# Reshaping a minibinder's interface with a cotton thioesterase domain

The starting design was a 65-residue minibinder that laid a strand and two helices against a thioesterase domain-containing protein from Gossypium (cotton). All structures and effects on binding described here were computed predictions, not measurements.

Target sequence: MEMENDSVQKSLVWLHAVLQSKIGHGLEATVLQGLQITHAEKGLMRFDFVIPNVVSDVDGNWHVGALATMLDLIGPVTTFSFVNRVISTVDFNVSYYSTAKIQENVEIESKVIANRGNLIHVVVEVRRKGNGEVIAVGKLWMASDKRTVAEVSNARQL

Starting binder: MADDDDALYRVHATFDGDDITVTATRPYPASGAERERLRRIAREVLAWLELFRSSGVSRYLREAL

The binder's first strand paired with a target strand through backbone hydrogen bonds to target V90, F92, V94 and Y96. Its first helix set W48 and F52 against the target's helices, while its second reached target W14 and F80. Below, residues belong to the binder unless assigned to the target.

## The paired strand and first helix

The first candidate combined H12Y, W48L and S55H. H12 and S55 had hydrogen-bonded to target D91 and E28, respectively, and W48 had spanned target L27, V31, H63, G65 and A66. Our model suggested that these changes severely hindered recognition. Both hydrogen bonds vanished, and L48 reached only target G65 and A66. Leucine was probably too small for that surface, though any of the losses could have mattered.

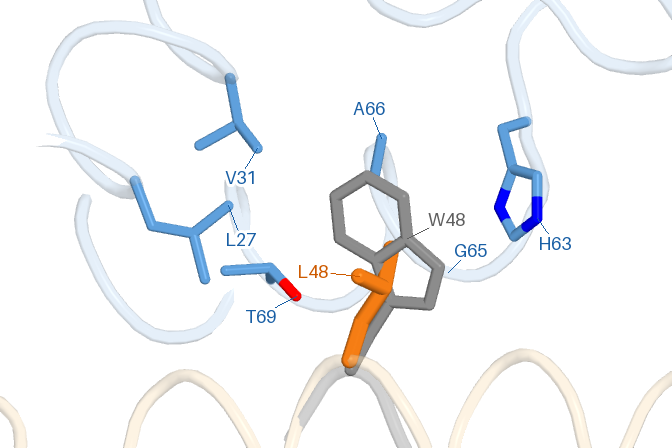
W48L beside target L27, V31, H63, G65 and A66, with the old side chain gray, the new one orange and target residues blue. Throughout, dashed lines are the polar contacts of just the one model drawn; only those that persist from model to model count as bonds in the text.

F15I and F52Y came next. F15 had rested on target T89, V90 and F92, and F52 on target E28, T69, D72 and L73. This variant was predicted to bind about as strongly as the start, which remained the current lead. I15 lost target F92, while Y52 hydrogen-bonded to the backbone of target D72, so loss and gain may have cancelled.

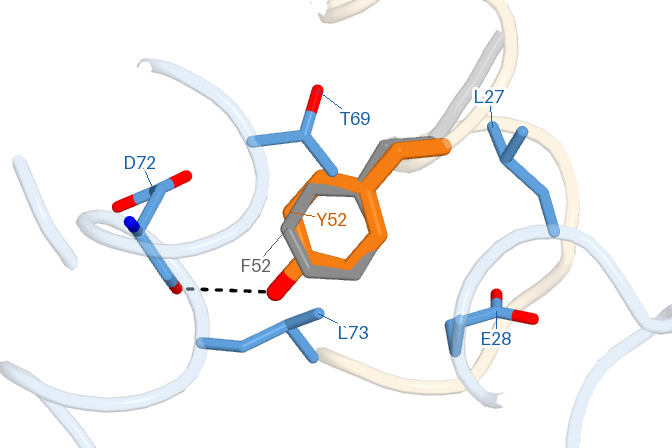
F52Y among target E28, T69, D72 and L73.

E44K and V45P replaced helix residues touching target H63 and V64, respectively. The binder bearing them was expected to engage far less tightly than the current lead. It could not be placed reliably on the target. Proline, lacking a backbone NH, may have disrupted the helix, but the charge reversal could also have contributed.

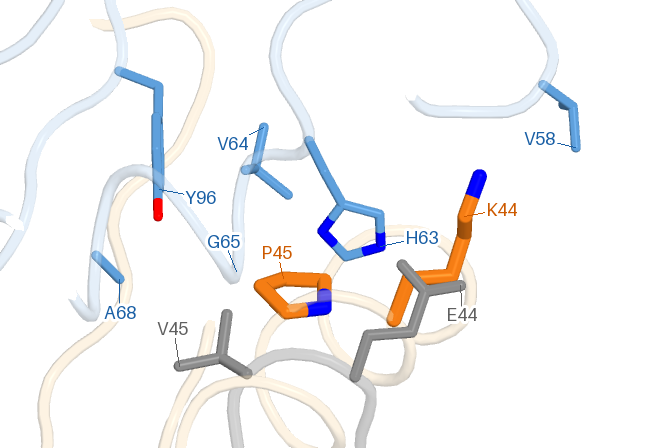
V45P and E44K near target H63 and V64.

V11E and V45S altered valines that had met target Y96 and V64, respectively. With these in place, modelled engagement was far worse. No dependable binding arrangement emerged, plausibly because charged and polar groups are costly to bury where valines had sat.

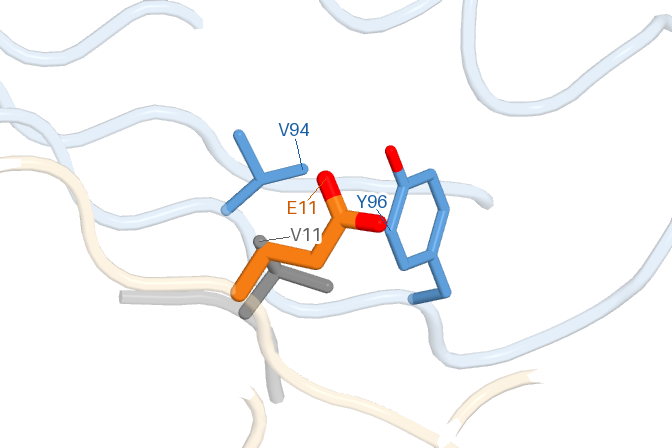
V11E beside target V94 and Y96.

## Both helices and the neighboring strand

Another candidate carried H12F, A13T and L61V. H12 had bonded to target D91, A13 had paired with target F92, and L61 had touched target W14 and F80. The complex was predicted to be about as tight as the current lead's, and the changes were dropped. T13 kept the pairing, F12 lost its hydrogen bond, and V61 only grazed the target. New hydrogen bonds from R10 and T14 to the target strand may have compensated.

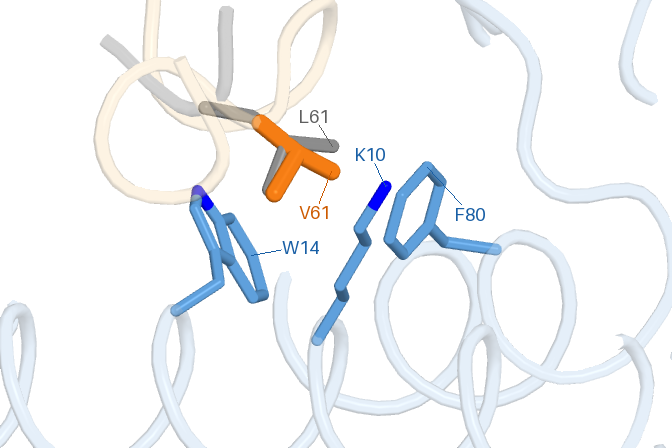
L61V near target K10, W14 and F80.

A2P, F52L and S58L followed. Loop residue A2 had lain against target Y97 and V134, F52 had covered the patch around target L73, and S58 had lacked a steady partner. Once they were introduced, the predicted interaction strengthened, and this candidate became the current lead. P2 and L52 kept their predecessors' partners, while L58 reached from the second helix to target W14 and P76. That added hydrophobic packing was a plausible reason, although no change was tested alone.

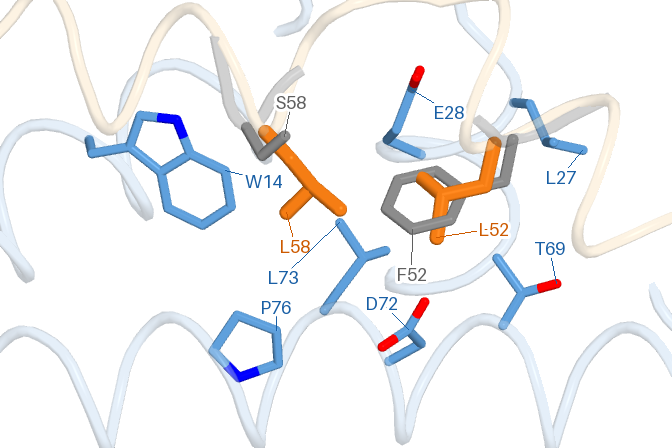
F52L and S58L with target W14, T69, L73 and P76.

E44L and E63V replaced one glutamate touching target H63 and another without lasting contact. The model suggested that recognition was essentially unaffected, and neither was kept. L44 added target V64 and V63 remained unengaged, so extra hydrophobicity here apparently offered little.

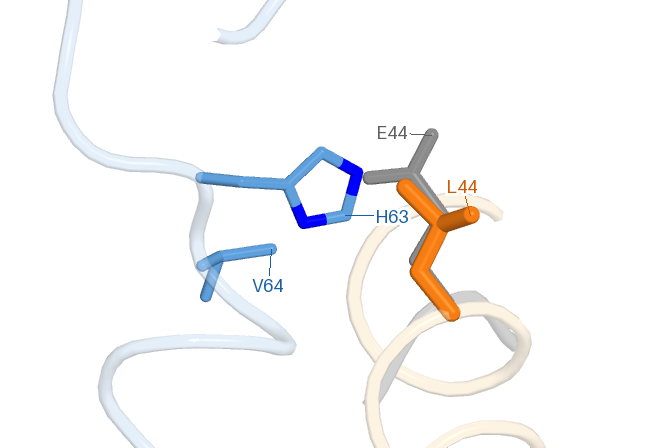
E44L beside target H63 and V64.

The next candidate joined A13S, L49R and R62L. A13 and L49 had both contacted target F92, and R62 had met target V86. This variant was computed to bind much less strongly than the current lead. S13 and L62 retained their partners, but R49 left target F92 for a salt bridge with target D72. The ion pair may not have repaid the lost nonpolar packing.

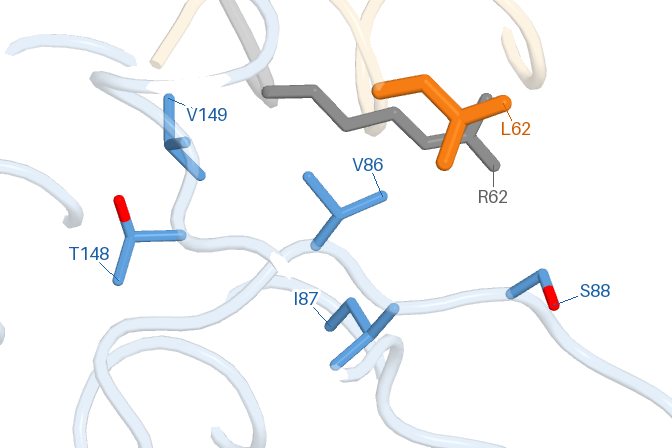
R62L near target V86, I87 and S88.

D3N, A13Q and E63V were then combined. D3 had brushed target Y97, A13 had faced target F92, and E63 had no regular partner. The resulting binder was predicted to engage far less tightly than the current lead. N3 gained a backbone hydrogen bond to target Y97 and Q13 stayed paired, so the contacts did not explain the drop. Glutamine may have been too bulky or polar beside the aromatic ring.

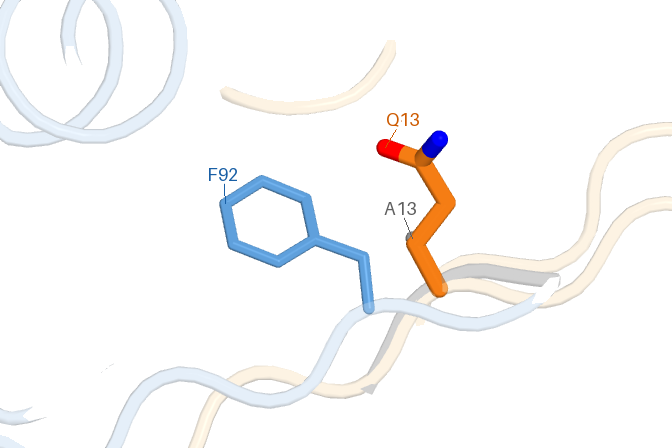
A13Q against target F92.

## The strand's ends and the helical face

L8Y, Y9L and F15M altered both ends of the paired strand. L8 had leaned on target Y97, Y9 on target Y96, and F15 on target T89, V90 and F92. With these in place, modelled engagement roughly matched the current lead, which was retained. Y8 spread to target S98 and T99, L9 added target V64, and M15 kept the same partners, while V45 lost target V64 and A68. The preserved backbone pairing probably allowed this tolerance.

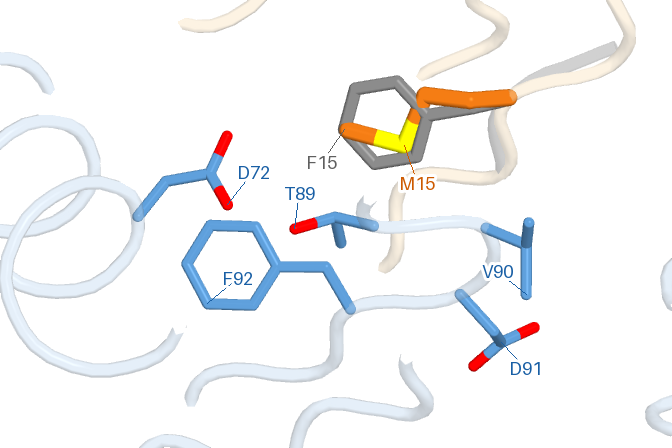
F15M alongside target T89, V90 and F92.

L8F and R59E changed the leucine on target Y97 and a second-helix arginine without stable target contact. The complex was predicted to be less tight than the current lead's. F8 stayed paired and added target S98, while E59 remained unengaged, leaving the decline unexplained by contacts.

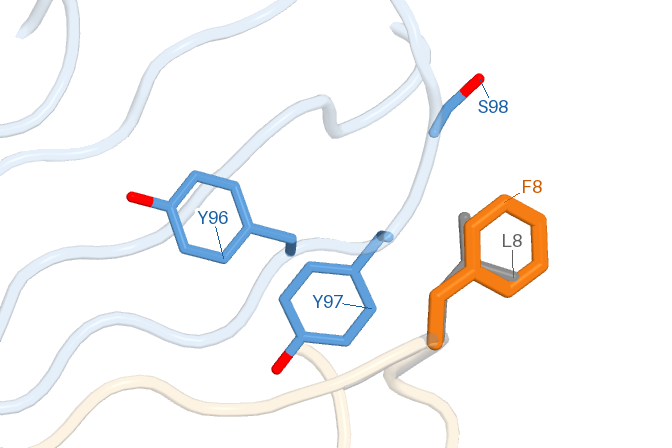
L8F beside target Y96, Y97 and S98.

L8Y returned alongside V57L. L8 had touched target Y97, and V57 had nestled among target W14, I23 and E28. Once both were introduced, the computed interaction weakened. Y8 kept only its backbone pairing. L57 added target V18 and G24 but lost a backbone hydrogen bond to target W14, and L58 slipped off target P76. The larger residue at 57 may have displaced the second helix.

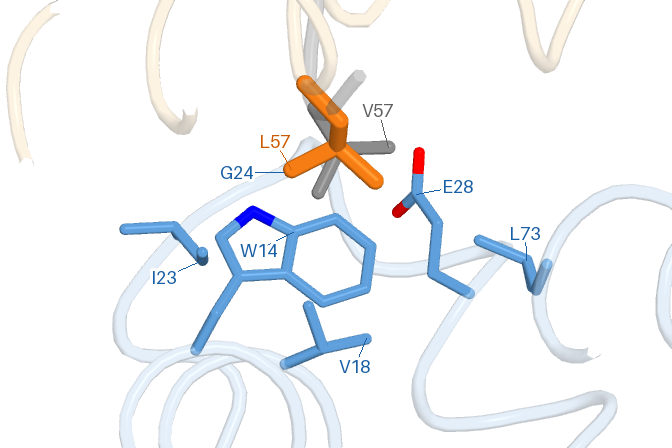
V57L among target W14, V18, I23, G24 and E28.

F15I, L52Q and L58Y came together. F15 had reached target F92, L52 had contacted target E28, T69, D72 and L73, and L58 had bridged target W14 and P76. Our model suggested that the combination hindered recognition. I15 lost target F92, Q52 kept only target T69 and L73, and Y58 left target W14 while hydrogen-bonding to target T89. Since F15I had appeared in a neutral candidate, the lost leucine packing seemed the likelier cause.

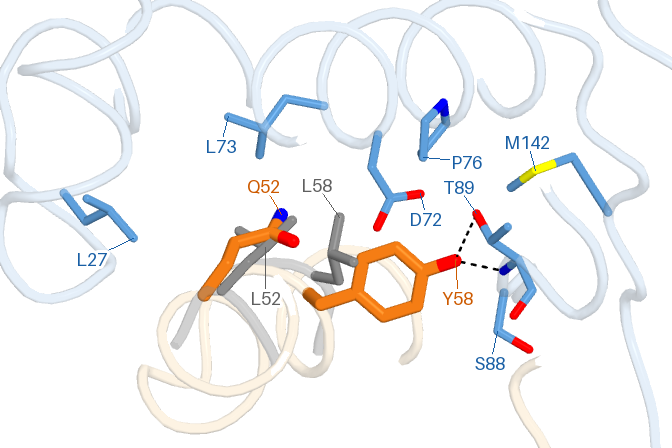
L52Q and L58Y with target L73, P76, S88 and T89.

Y9L and E63N replaced the tyrosine on target Y96 and an unengaged glutamate. The variant was expected to bind about as strongly as the current lead and was set aside. L9 preserved both packing and pairing with target Y96, and N63 found no steady partner, suggesting that the tyrosine's hydroxyl was dispensable.

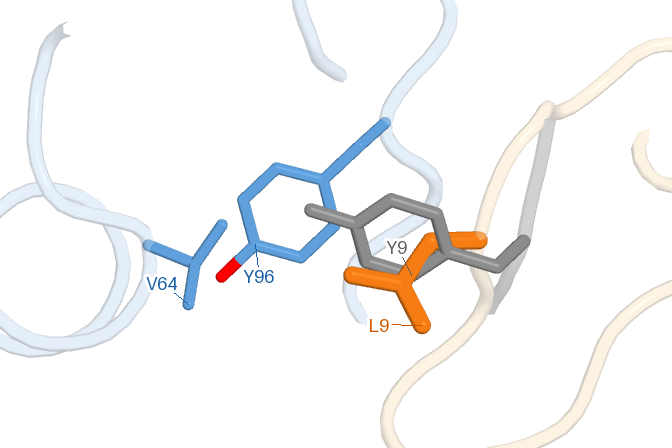
Y9L near target V64 and Y96.

R62I and E63R altered the end of the second helix, where R62 had touched target V86 and E63 had made no consistent contact. This binder was predicted to engage about as tightly as the current lead, which stayed. I62 still met target V86 and R63 remained free of steady contact, so these positions seemed permissive.

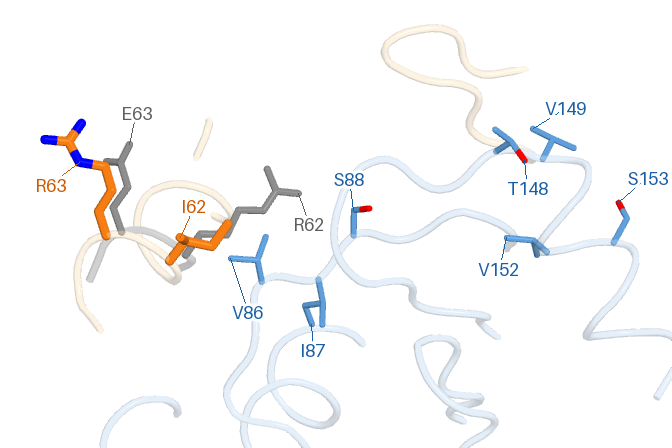
R62I and E63R near target V86, I87 and V149.

Y9F was paired with R53Y. In the current lead, Y9 had rested on target Y96 and R53 had hydrogen-bonded to the backbone of target T89. With both in place, predicted engagement improved, making this the current lead. F9 added target V64, while Y53 lay against target D72 and hydrogen-bonded to it. A nonpolar ring beside valine and a hydroxyl donor beside aspartate both made chemical sense, but their contributions could not be separated.

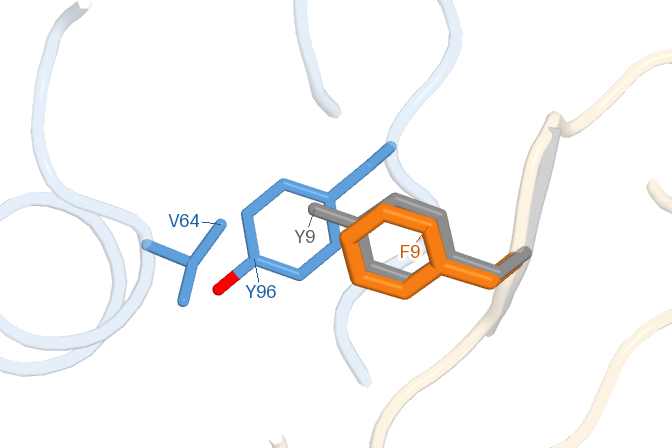
Y9F beside target V64 and Y96.

F15L, E44Y and L52Y were tried on that design. F15 had touched target T89 and V90, E44 target H63, and L52 the patch around target L73. The modelled complex was less tight than the current lead's. All three positions kept their partners and Y52 gained a hydrogen bond to the backbone of target D72, though M1 lost target V123. The contacts gave no clear explanation.

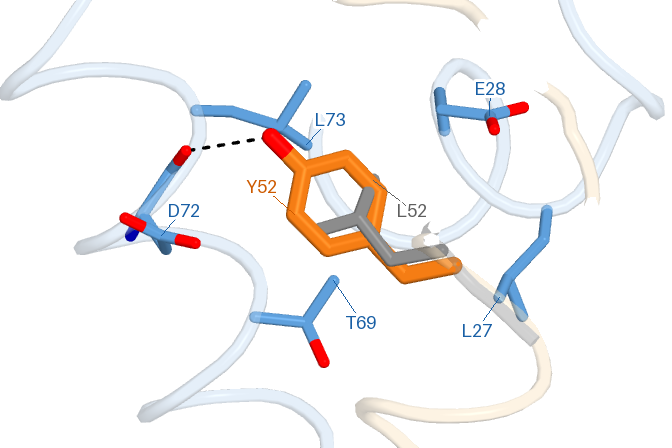
L52Y among target E28, T69, D72 and L73.

## The interface as a whole

The best design carried A2P, Y9F, F52L, R53Y and S58L, and was predicted to bind far better than the start.

Final binder: MPDDDDALFRVHATFDGDDITVTATRPYPASGAERERLRRIAREVLAWLELLYSSGVLRYLREAL

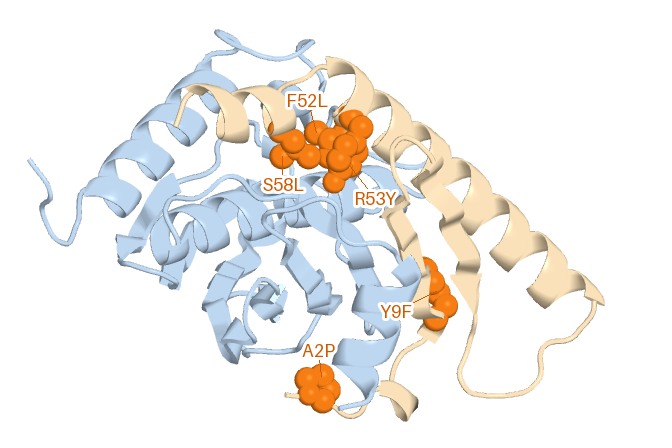
The final complex, with the target pale blue, the binder pale orange and side chains differing from the start as orange spheres.

The predictions favored a strand paired along target V90 to Y96, with valine at 11, a small residue at 13, and hydrophobic side chains at 9 and 15. On the first helix, they favored V45 against target V64, the broad ring of W48, L49 against target F92, leucine at 52, and tyrosine at 53 bonding to target D72. On the second, they favored compact V57 beside a leucine at 58 spanning target W14 and P76, while 62 and 63 tolerated variety.

Because changes always came in groups, the things to avoid were likewise inferred: proline within the first helix, polar or charged residues at 11, 45 and 49, glutamine at 13 or 52, a smaller residue at 48, and extra bulk at 57 or 58. Candidates that traded hydrophobic packing on the helices for a new polar contact at the same position fared worse in the predictions.